The binder covers a mixed stretch of surface on a lysozyme from Stappiaceae. At one end, two target helices present aromatic and aliphatic side chains among charged ones. Beside them run loops rich in acidic residues, with an exposed arginine. The binder, a 74-residue miniprotein, meets this surface with three helices and an arginine-rich tail.

Target sequence: MAVSGENGIDVSHYQGVVNWSKVAADGTTFAMIKASEGENYTDPMFAANWAGCKNNGISCGAYHYFLPTDCFLKQSDLLIKQLQAVSFDHETDLPPAIDCEDMERASASVYVYALKELLETLQRQIKCTPMIYVSPAFWQGLGNPDFTEYPLWIANYTSASEPEIPAPWKGYAIWQFSEGGQVDGITGDVDLDRNNPSVDAQSVQEPKLNWF

Starting binder: REYDDDYYDEALEKYIQLFKKEVKNSDDDDDYEFYQDTLDSQYRDRGYYRGDDDDYYDDRDRYRRRYRRRRRRR

The two are predicted to dock like this:
Amino acid sequence: MAVSGENGIDVSHYQGVVNWSKVAADGTTFAMIKASEGENYTDPMFAANWAGCKNNGISCGAYHYFLPTDCFLKQSDLLIKQLQAVSFDHETDLPPAIDCEDMERASASVYVYALKELLETLQRQIKCTPMIYVSPAFWQGLGNPDFTEYPLWIANYTSASEPEIPAPWKGYAIWQFSEGGQVDGITGDVDLDRNNPSVDAQSVQEPKLNWF
Amino acid sequence: REYDDDYYDEALEKYIQLFKKEVKNSDDDDDYEFYQDTLDSQYRDRGYYRGDDDDYYDDRDRYRRRYRRRRRRR
């Protein structure tokens, strides 16, 4: 059997009420769960989805849908409050991710500046390095800024065995390879993810000091 | 680099200056209103983190909230 990554999903309230025991039995080993969006929206299913993962042995992490025209300090504060509410543990849970897919009519200059400030502010408080979720086209639209210190969660729906990796990253931690998945325990479509079998799970969860 | 209150005050000011350029360069009335509403909100947020007077709720955010309610994240 060839070495392959583990199966994951990512969800928000859009997936409705999830039967997490069936999700686990279907082969899901990790999940990324929407916590918040912008400066004032919390996902109403976050706590339930987090508890569902914990109760069924599914490794989980939170993601925040980034809005470049909301205050980056308020967005960091909101995500941290959500992490505190579920007792996020940087040693055992997956690092939070910033979902980069909505320009909101902002320029690339505004977007890149706000994103960097958000990530730095967040990292100072969560004791792990946050991840960036992005598609190749979106990152290219920003001018391929160098955020390679943040692990990549790449969205790329291709039949190839490897995703397209936007410059200047050289690899990825998680690959979202489908947005039309069918998983027992979830009604309707769900995003499918696979972690990179060439990446040590410890190095994704640890501060960057482990890179030496 | 030290990330104290002075750092965040300067970072928020630079963010505000970037939005002033967006307002100045707007060609479309909907874009102009969106950017102007955003700029007003950013000044309010900076005052909040400086510990300035009451962060009074501003109905000007209503435009951005209506815009965002029409979007969906998949």

Every structure and every change in binding described here is a prediction, not a measurement. Mutations are always in the binder, and each variant is compared with the parent sequence, the best design up to that point.

Problem: What does p.Phe34Trp/p.Asp45Glu do to the second helix?

Solution: The pair is predicted to be harmful. In the parent sequence, Phe34 rests against target Thr69 and Arg105, and Asp45 forms a salt bridge with target Lys74. Both replacements keep the chemistry but add size. The variant cannot be placed reliably, so crowding is only a guess.

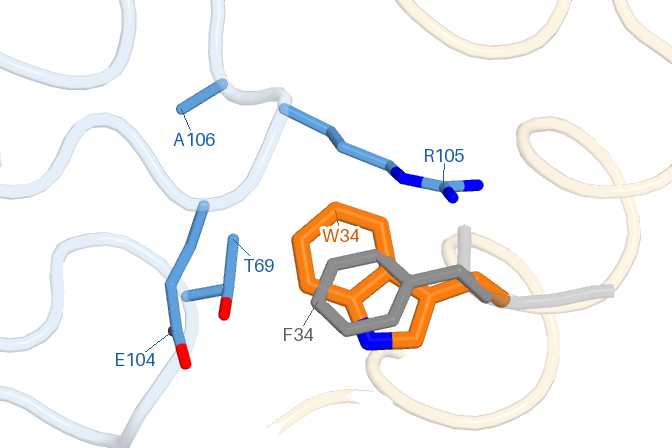
The p.Phe34Trp site near target Thr69, Glu104, Arg105 and Ala106, with the old side chain gray, the new one orange and target residues blue. Here and below, any dashes link polar atoms that lie close in one sampled model; the text counts only contacts that most of the models share.

Problem: How does p.Leu12Ala fare in the first helix?

Solution: It is predicted to diminish binding sharply. Leu12 sits against target Phe72 and Leu73, a hydrophobic pair well suited to leucine. Alanine probably falls short of them, and no dependable binding arrangement emerges.

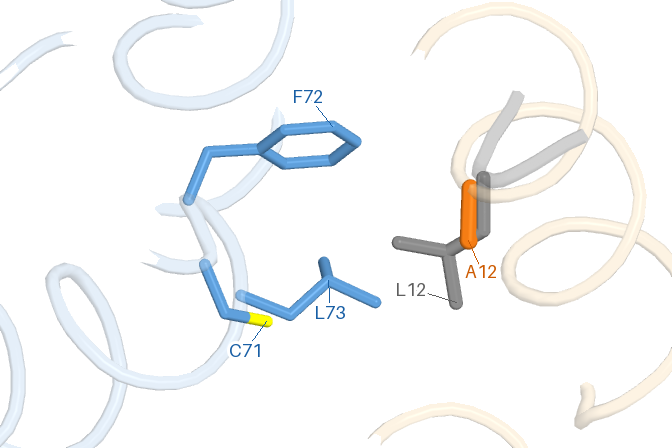
The p.Leu12Ala site with target Cys71, Phe72 and Leu73.

Problem: What follows from p.Phe34Arg/p.Asp45Glu/p.Arg64Gln?

Solution: This variant is far inferior by the score, and its placement is uncertain. It puts a positive charge where Phe34 meets target Arg105, lengthens Asp45, and removes the charge that pairs Arg64, in the third helix, with target Asp70. Repulsion is plausible, but the blame cannot be divided.

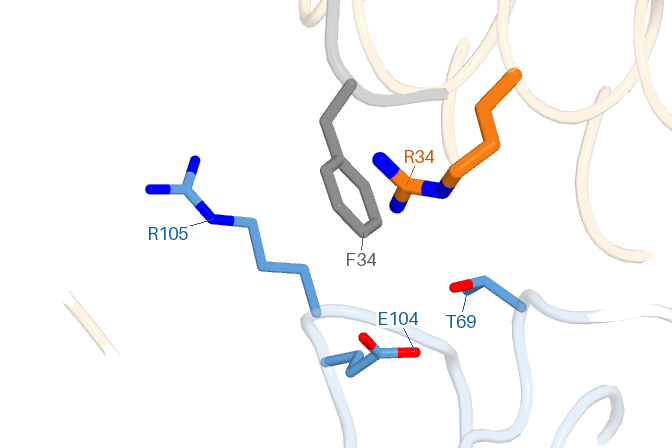
The p.Phe34Arg site with target Thr69, Glu104 and Arg105, the variant overlaid on the parent's pose.

Problem: What is the effect of p.Tyr15Ala, in the first helix?

Solution: It is predicted to be very harmful. The Tyr15 ring lies against target Phe72, Tyr113 and Ala114, while the residue also hydrogen-bonds to the backbone of target Pro68 and Asp70. Alanine offers neither ring nor hydroxyl, which may be why the model finds no convincing fit.

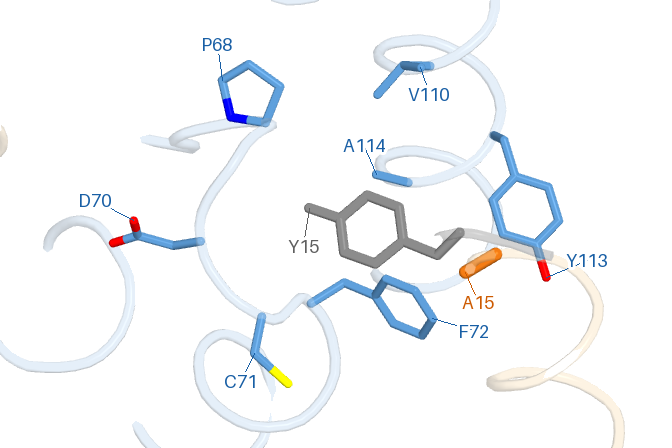
The p.Tyr15Ala site with target Pro68, Asp70, Cys71, Phe72, Val110, Tyr113 and Ala114.

Problem: How does the second helix respond to p.Asp30Glu/p.Asp31Ser?

Solution: The pair is predicted to boost binding, and becomes the parent sequence. Asp30 only grazes target Arg105, whereas the longer glutamate forms a salt bridge with it. Ser31 replaces the aspartate's salt bridge with a hydrogen bond to the same arginine. Elsewhere, binder Tyr48 engages target Leu73 and Asp77 as a few other contacts fade, so the gain may not be purely local.

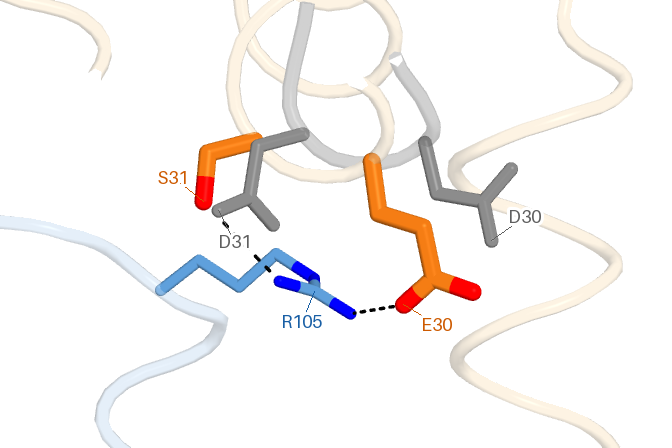
The p.Asp30Glu/p.Asp31Ser sites with target Arg105.

Problem: Where does p.Glu22Val/p.Glu30Phe/p.Phe34Thr lead?

Solution: It is predicted to diminish binding greatly, and leaves no trustworthy structure. Valine cannot supply the hydrogen bond from Glu22, in the first helix, to target Ser107. Phenylalanine cannot pair with target Arg105 as Glu30 does, and threonine lacks the broad face of Phe34. Any of these could matter.

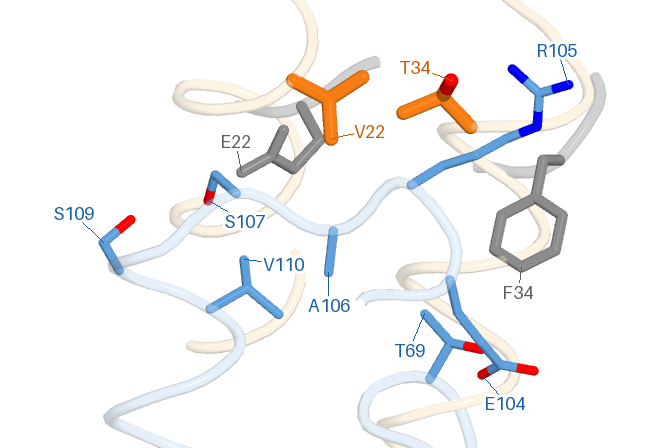
The p.Glu22Val and p.Phe34Thr sites with target Thr69, Glu104, Arg105, Ala106, Ser107, Ser109 and Val110, the variant overlaid on the parent's pose.

Problem: What comes of p.Glu22Asp/p.Asp45Ala/p.Asp54Glu?

Solution: The combination is superior by the score, and all three mutations carry forward. The shorter Asp22 lets go of target Val110 but hydrogen-bonds to both the side chain and backbone of target Ser107. Ala45 still touches target Cys71, giving up the salt bridge to target Lys74 but also an unfavorable approach to target Glu39. Loop position 54 makes no lasting contact either way. No single mutation can claim the credit.

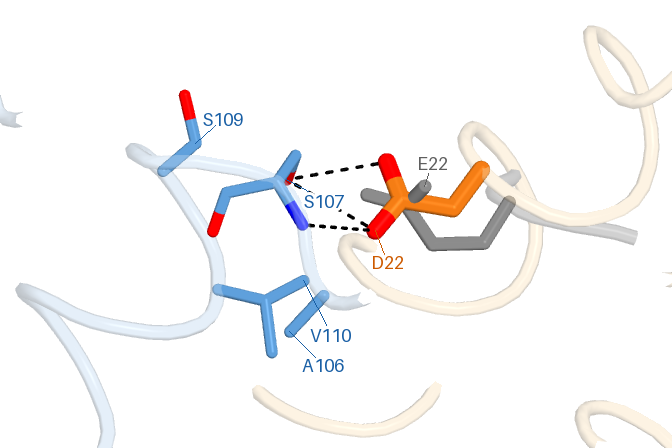
The p.Glu22Asp site with target Ala106, Ser107, Ser109 and Val110.

Problem: What does p.Phe34Asn do on its own?

Solution: It is predicted to be strongly harmful. Phe34 spans target Thr69, Glu104 and Arg105, while asparagine merely brushes the arginine. Even polar residues have carbon-rich surfaces that a ring can cover, and a small amide apparently cannot do that job.

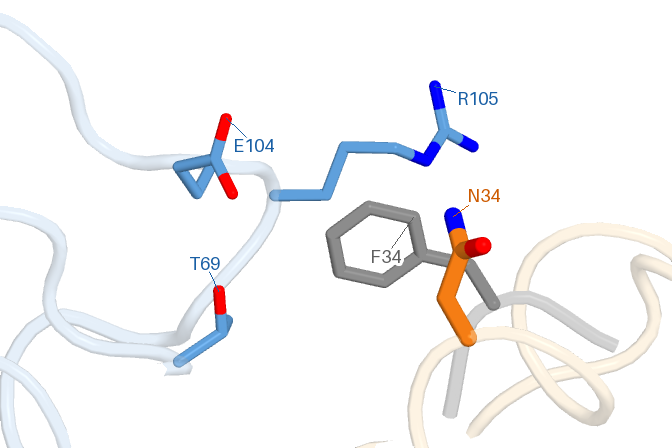
The p.Phe34Asn site with target Thr69, Glu104 and Arg105.

Problem: How does p.Ser31Ala/p.Phe34Leu/p.Tyr35Glu compare?

Solution: It is inferior by the score. All three positions loosen their hold on target Arg105. Ala31 loses the serine's hydrogen bond, Leu34 hardly reaches the arginine, and Glu35 makes no steady contact where tyrosine lay against it and bonded to its backbone. An opposite charge nearby seems to be no substitute for fit.

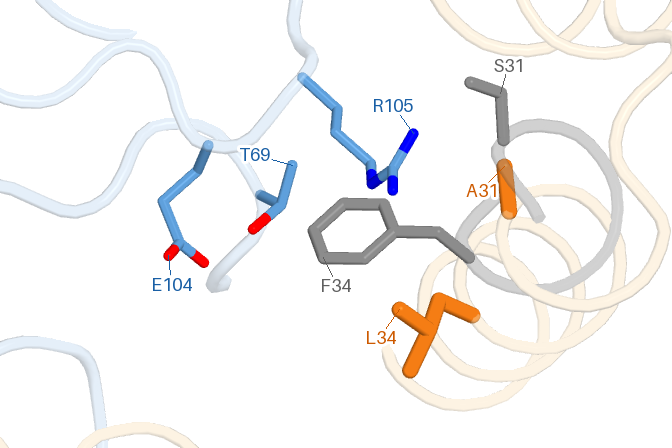
The p.Ser31Ala and p.Phe34Leu sites with target Thr69, Glu104 and Arg105.

Problem: What happens with p.Ala11Tyr/p.Ser41Tyr, one mutation in each of the first two helices?

Solution: The pair is predicted to diminish binding substantially. Ala11 makes a backbone hydrogen bond to target Tyr113; Tyr11 instead presses against target Phe72, Tyr113 and Glu117. Tyr41 bonds to target Glu39 and Asp70, where serine hardly made contact. But binder Leu12 loses target Phe72, and binder Tyr7 and Tyr8 lose contacts too. The added bulk may displace better interactions than it creates.

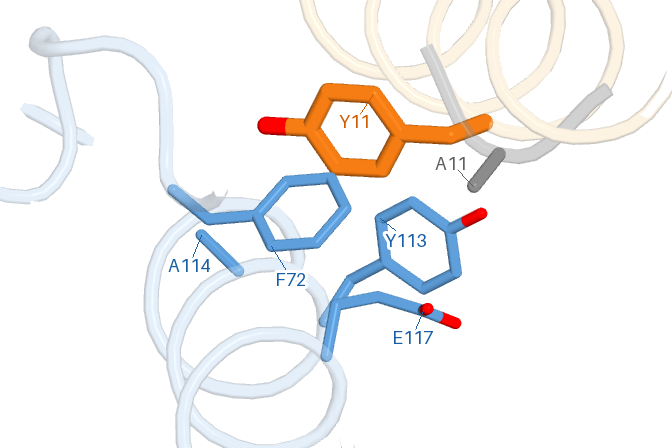
The p.Ala11Tyr site with target Phe72, Tyr113, Ala114 and Glu117.

Problem: What is the result of p.Arg64Leu?

Solution: It is predicted to be harmless, though no improvement, so the parent sequence stays. Leucine forfeits the arginine's salt bridge to target Asp70 and its hydrogen bond to the backbone of target Thr69. Binder Arg71 gains a salt bridge to target Glu37, which may compensate.

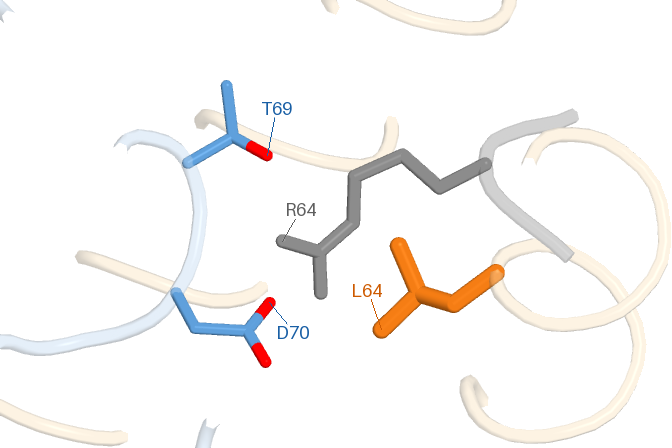
The p.Arg64Leu site with target Thr69 and Asp70.

Problem: What about p.Gln42Asn/p.Arg64Val/p.Arg71Met?

Solution: The variant is about level by the score and is not kept. Asn42, in the second helix, retains the glutamine's bond to the backbone of target Thr69 and adds one to that of target Cys71. Val64 makes no lasting contact, and Met71 drops the salt bridge to target Asp102. Binder Arg72 picks up target Glu37, suggesting that the tail's arginines can stand in for one another.

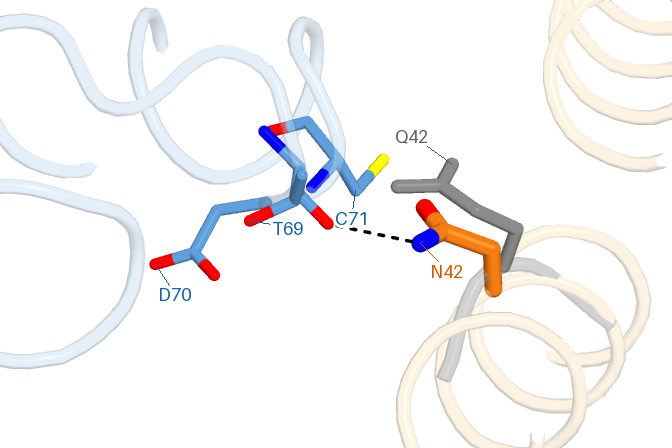
The p.Gln42Asn site with target Thr69, Asp70 and Cys71.

Problem: How does p.Arg65Asp, a charge reversal in the third helix, turn out?

Solution: It is predicted to be helpful, and joins the parent sequence. Arg65 has no steady target contact and Asp65 only skims target Asn40, so local contacts do not explain the gain. The effect may be indirect: binder Arg62 now pairs with target Glu39, and binder Asp28 with target Arg105, although binder Tyr35 loses its bond to that arginine's backbone.

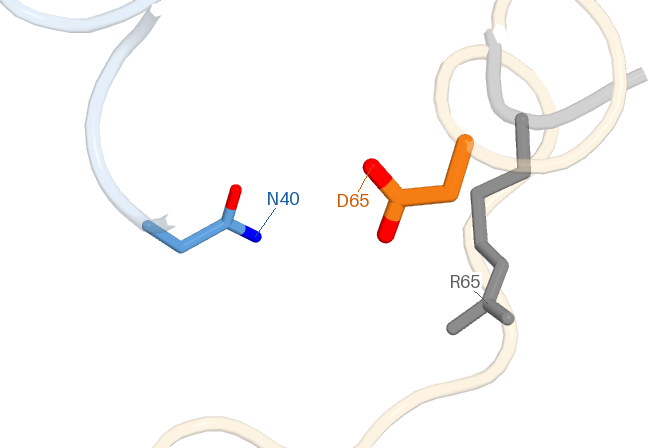
The p.Arg65Asp site with target Asn40.

Problem: What does p.Tyr7Phe/p.Tyr15Met/p.Arg64Val bring?

Solution: It is far inferior by the score, and the binder shifts on the target. Phe7 lacks the hydroxyl that bonded to target Glu117 and lies against target Arg124 instead. Met15 keeps much of the tyrosine's packing but not its bond to the backbone of target Pro68. Val64 again loses the arginine's contacts. Since that was tolerated earlier, the first-helix tyrosines are the likelier cause.

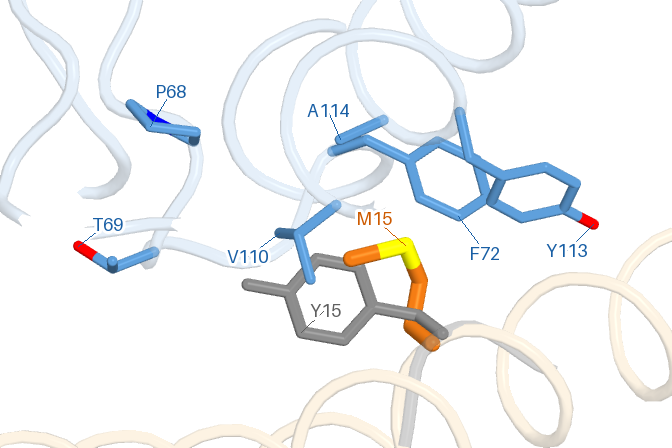
The p.Tyr15Met site with target Pro68, Thr69, Phe72, Val110, Tyr113 and Ala114.

Problem: How does p.Tyr35Leu perform in the second helix?

Solution: It is predicted to diminish binding. Leucine actually sits more closely against target Arg105 than Tyr35 now does, so the local contact does not account for the result. The cost may lie elsewhere, as binder Arg62 loses its salt bridges to target Glu39 and Asp70.

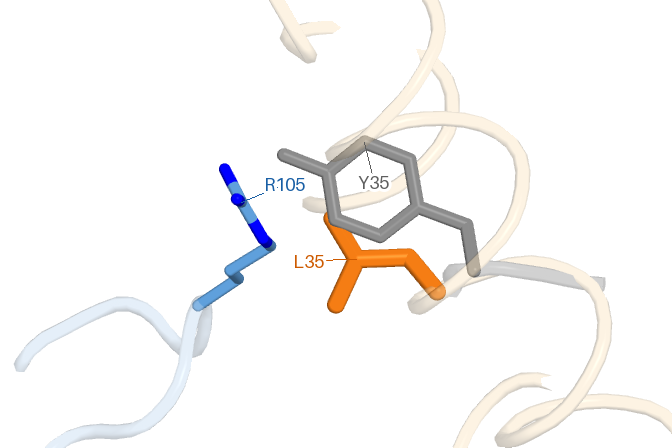
The p.Tyr35Leu site with target Arg105.

The best design overall is therefore p.Glu22Asp/p.Asp30Glu/p.Asp31Ser/p.Asp45Ala/p.Asp54Glu/p.Arg65Asp. It is far superior to the start by the score, with a confidently modelled interface.

Final binder: REYDDDYYDEALEKYIQLFKKDVKNSDDDESYEFYQDTLDSQYRARGYYRGDDEDYYDDRDRYRDRYRRRRRRR

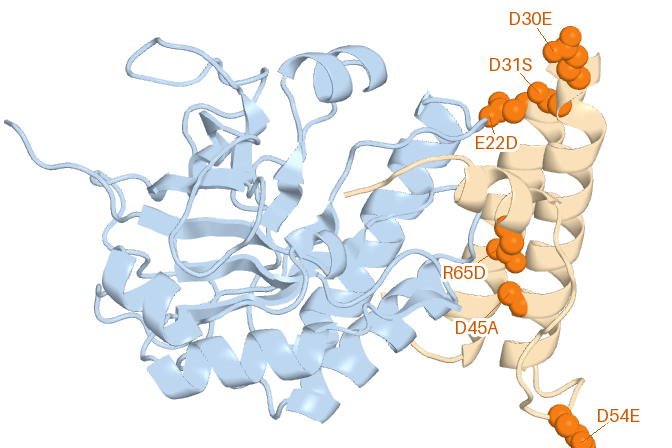
The final complex, with the target pale blue, the binder pale orange and side chains that differ from the start as orange spheres.

What does this target want? The predictions favor a first helix with leucine at position 12 against target Phe72 and Leu73, and tyrosine at 15, combining ring packing with a hydrogen bond to the target backbone. Phenylalanine is favored at 34, across target Thr69, Glu104 and Arg105; every variant replacing it scores lower, though only asparagine is tested alone. Tyrosine is preferred to leucine at 35 and, less certainly, worth keeping at 7.

Around this core, the predictions favor short polar or acidic side chains facing target Ser107 and Arg105, such as Asp22, Asp28 and Ser31, along with alanine at 45 and aspartate at 65. Arginines suit the target's acidic patch, but Arg64 appears dispensable. They argue against shrinking Leu12, Tyr15 or Phe34, and against adding bulk at 11 and 41 together, however attractive the new contacts look.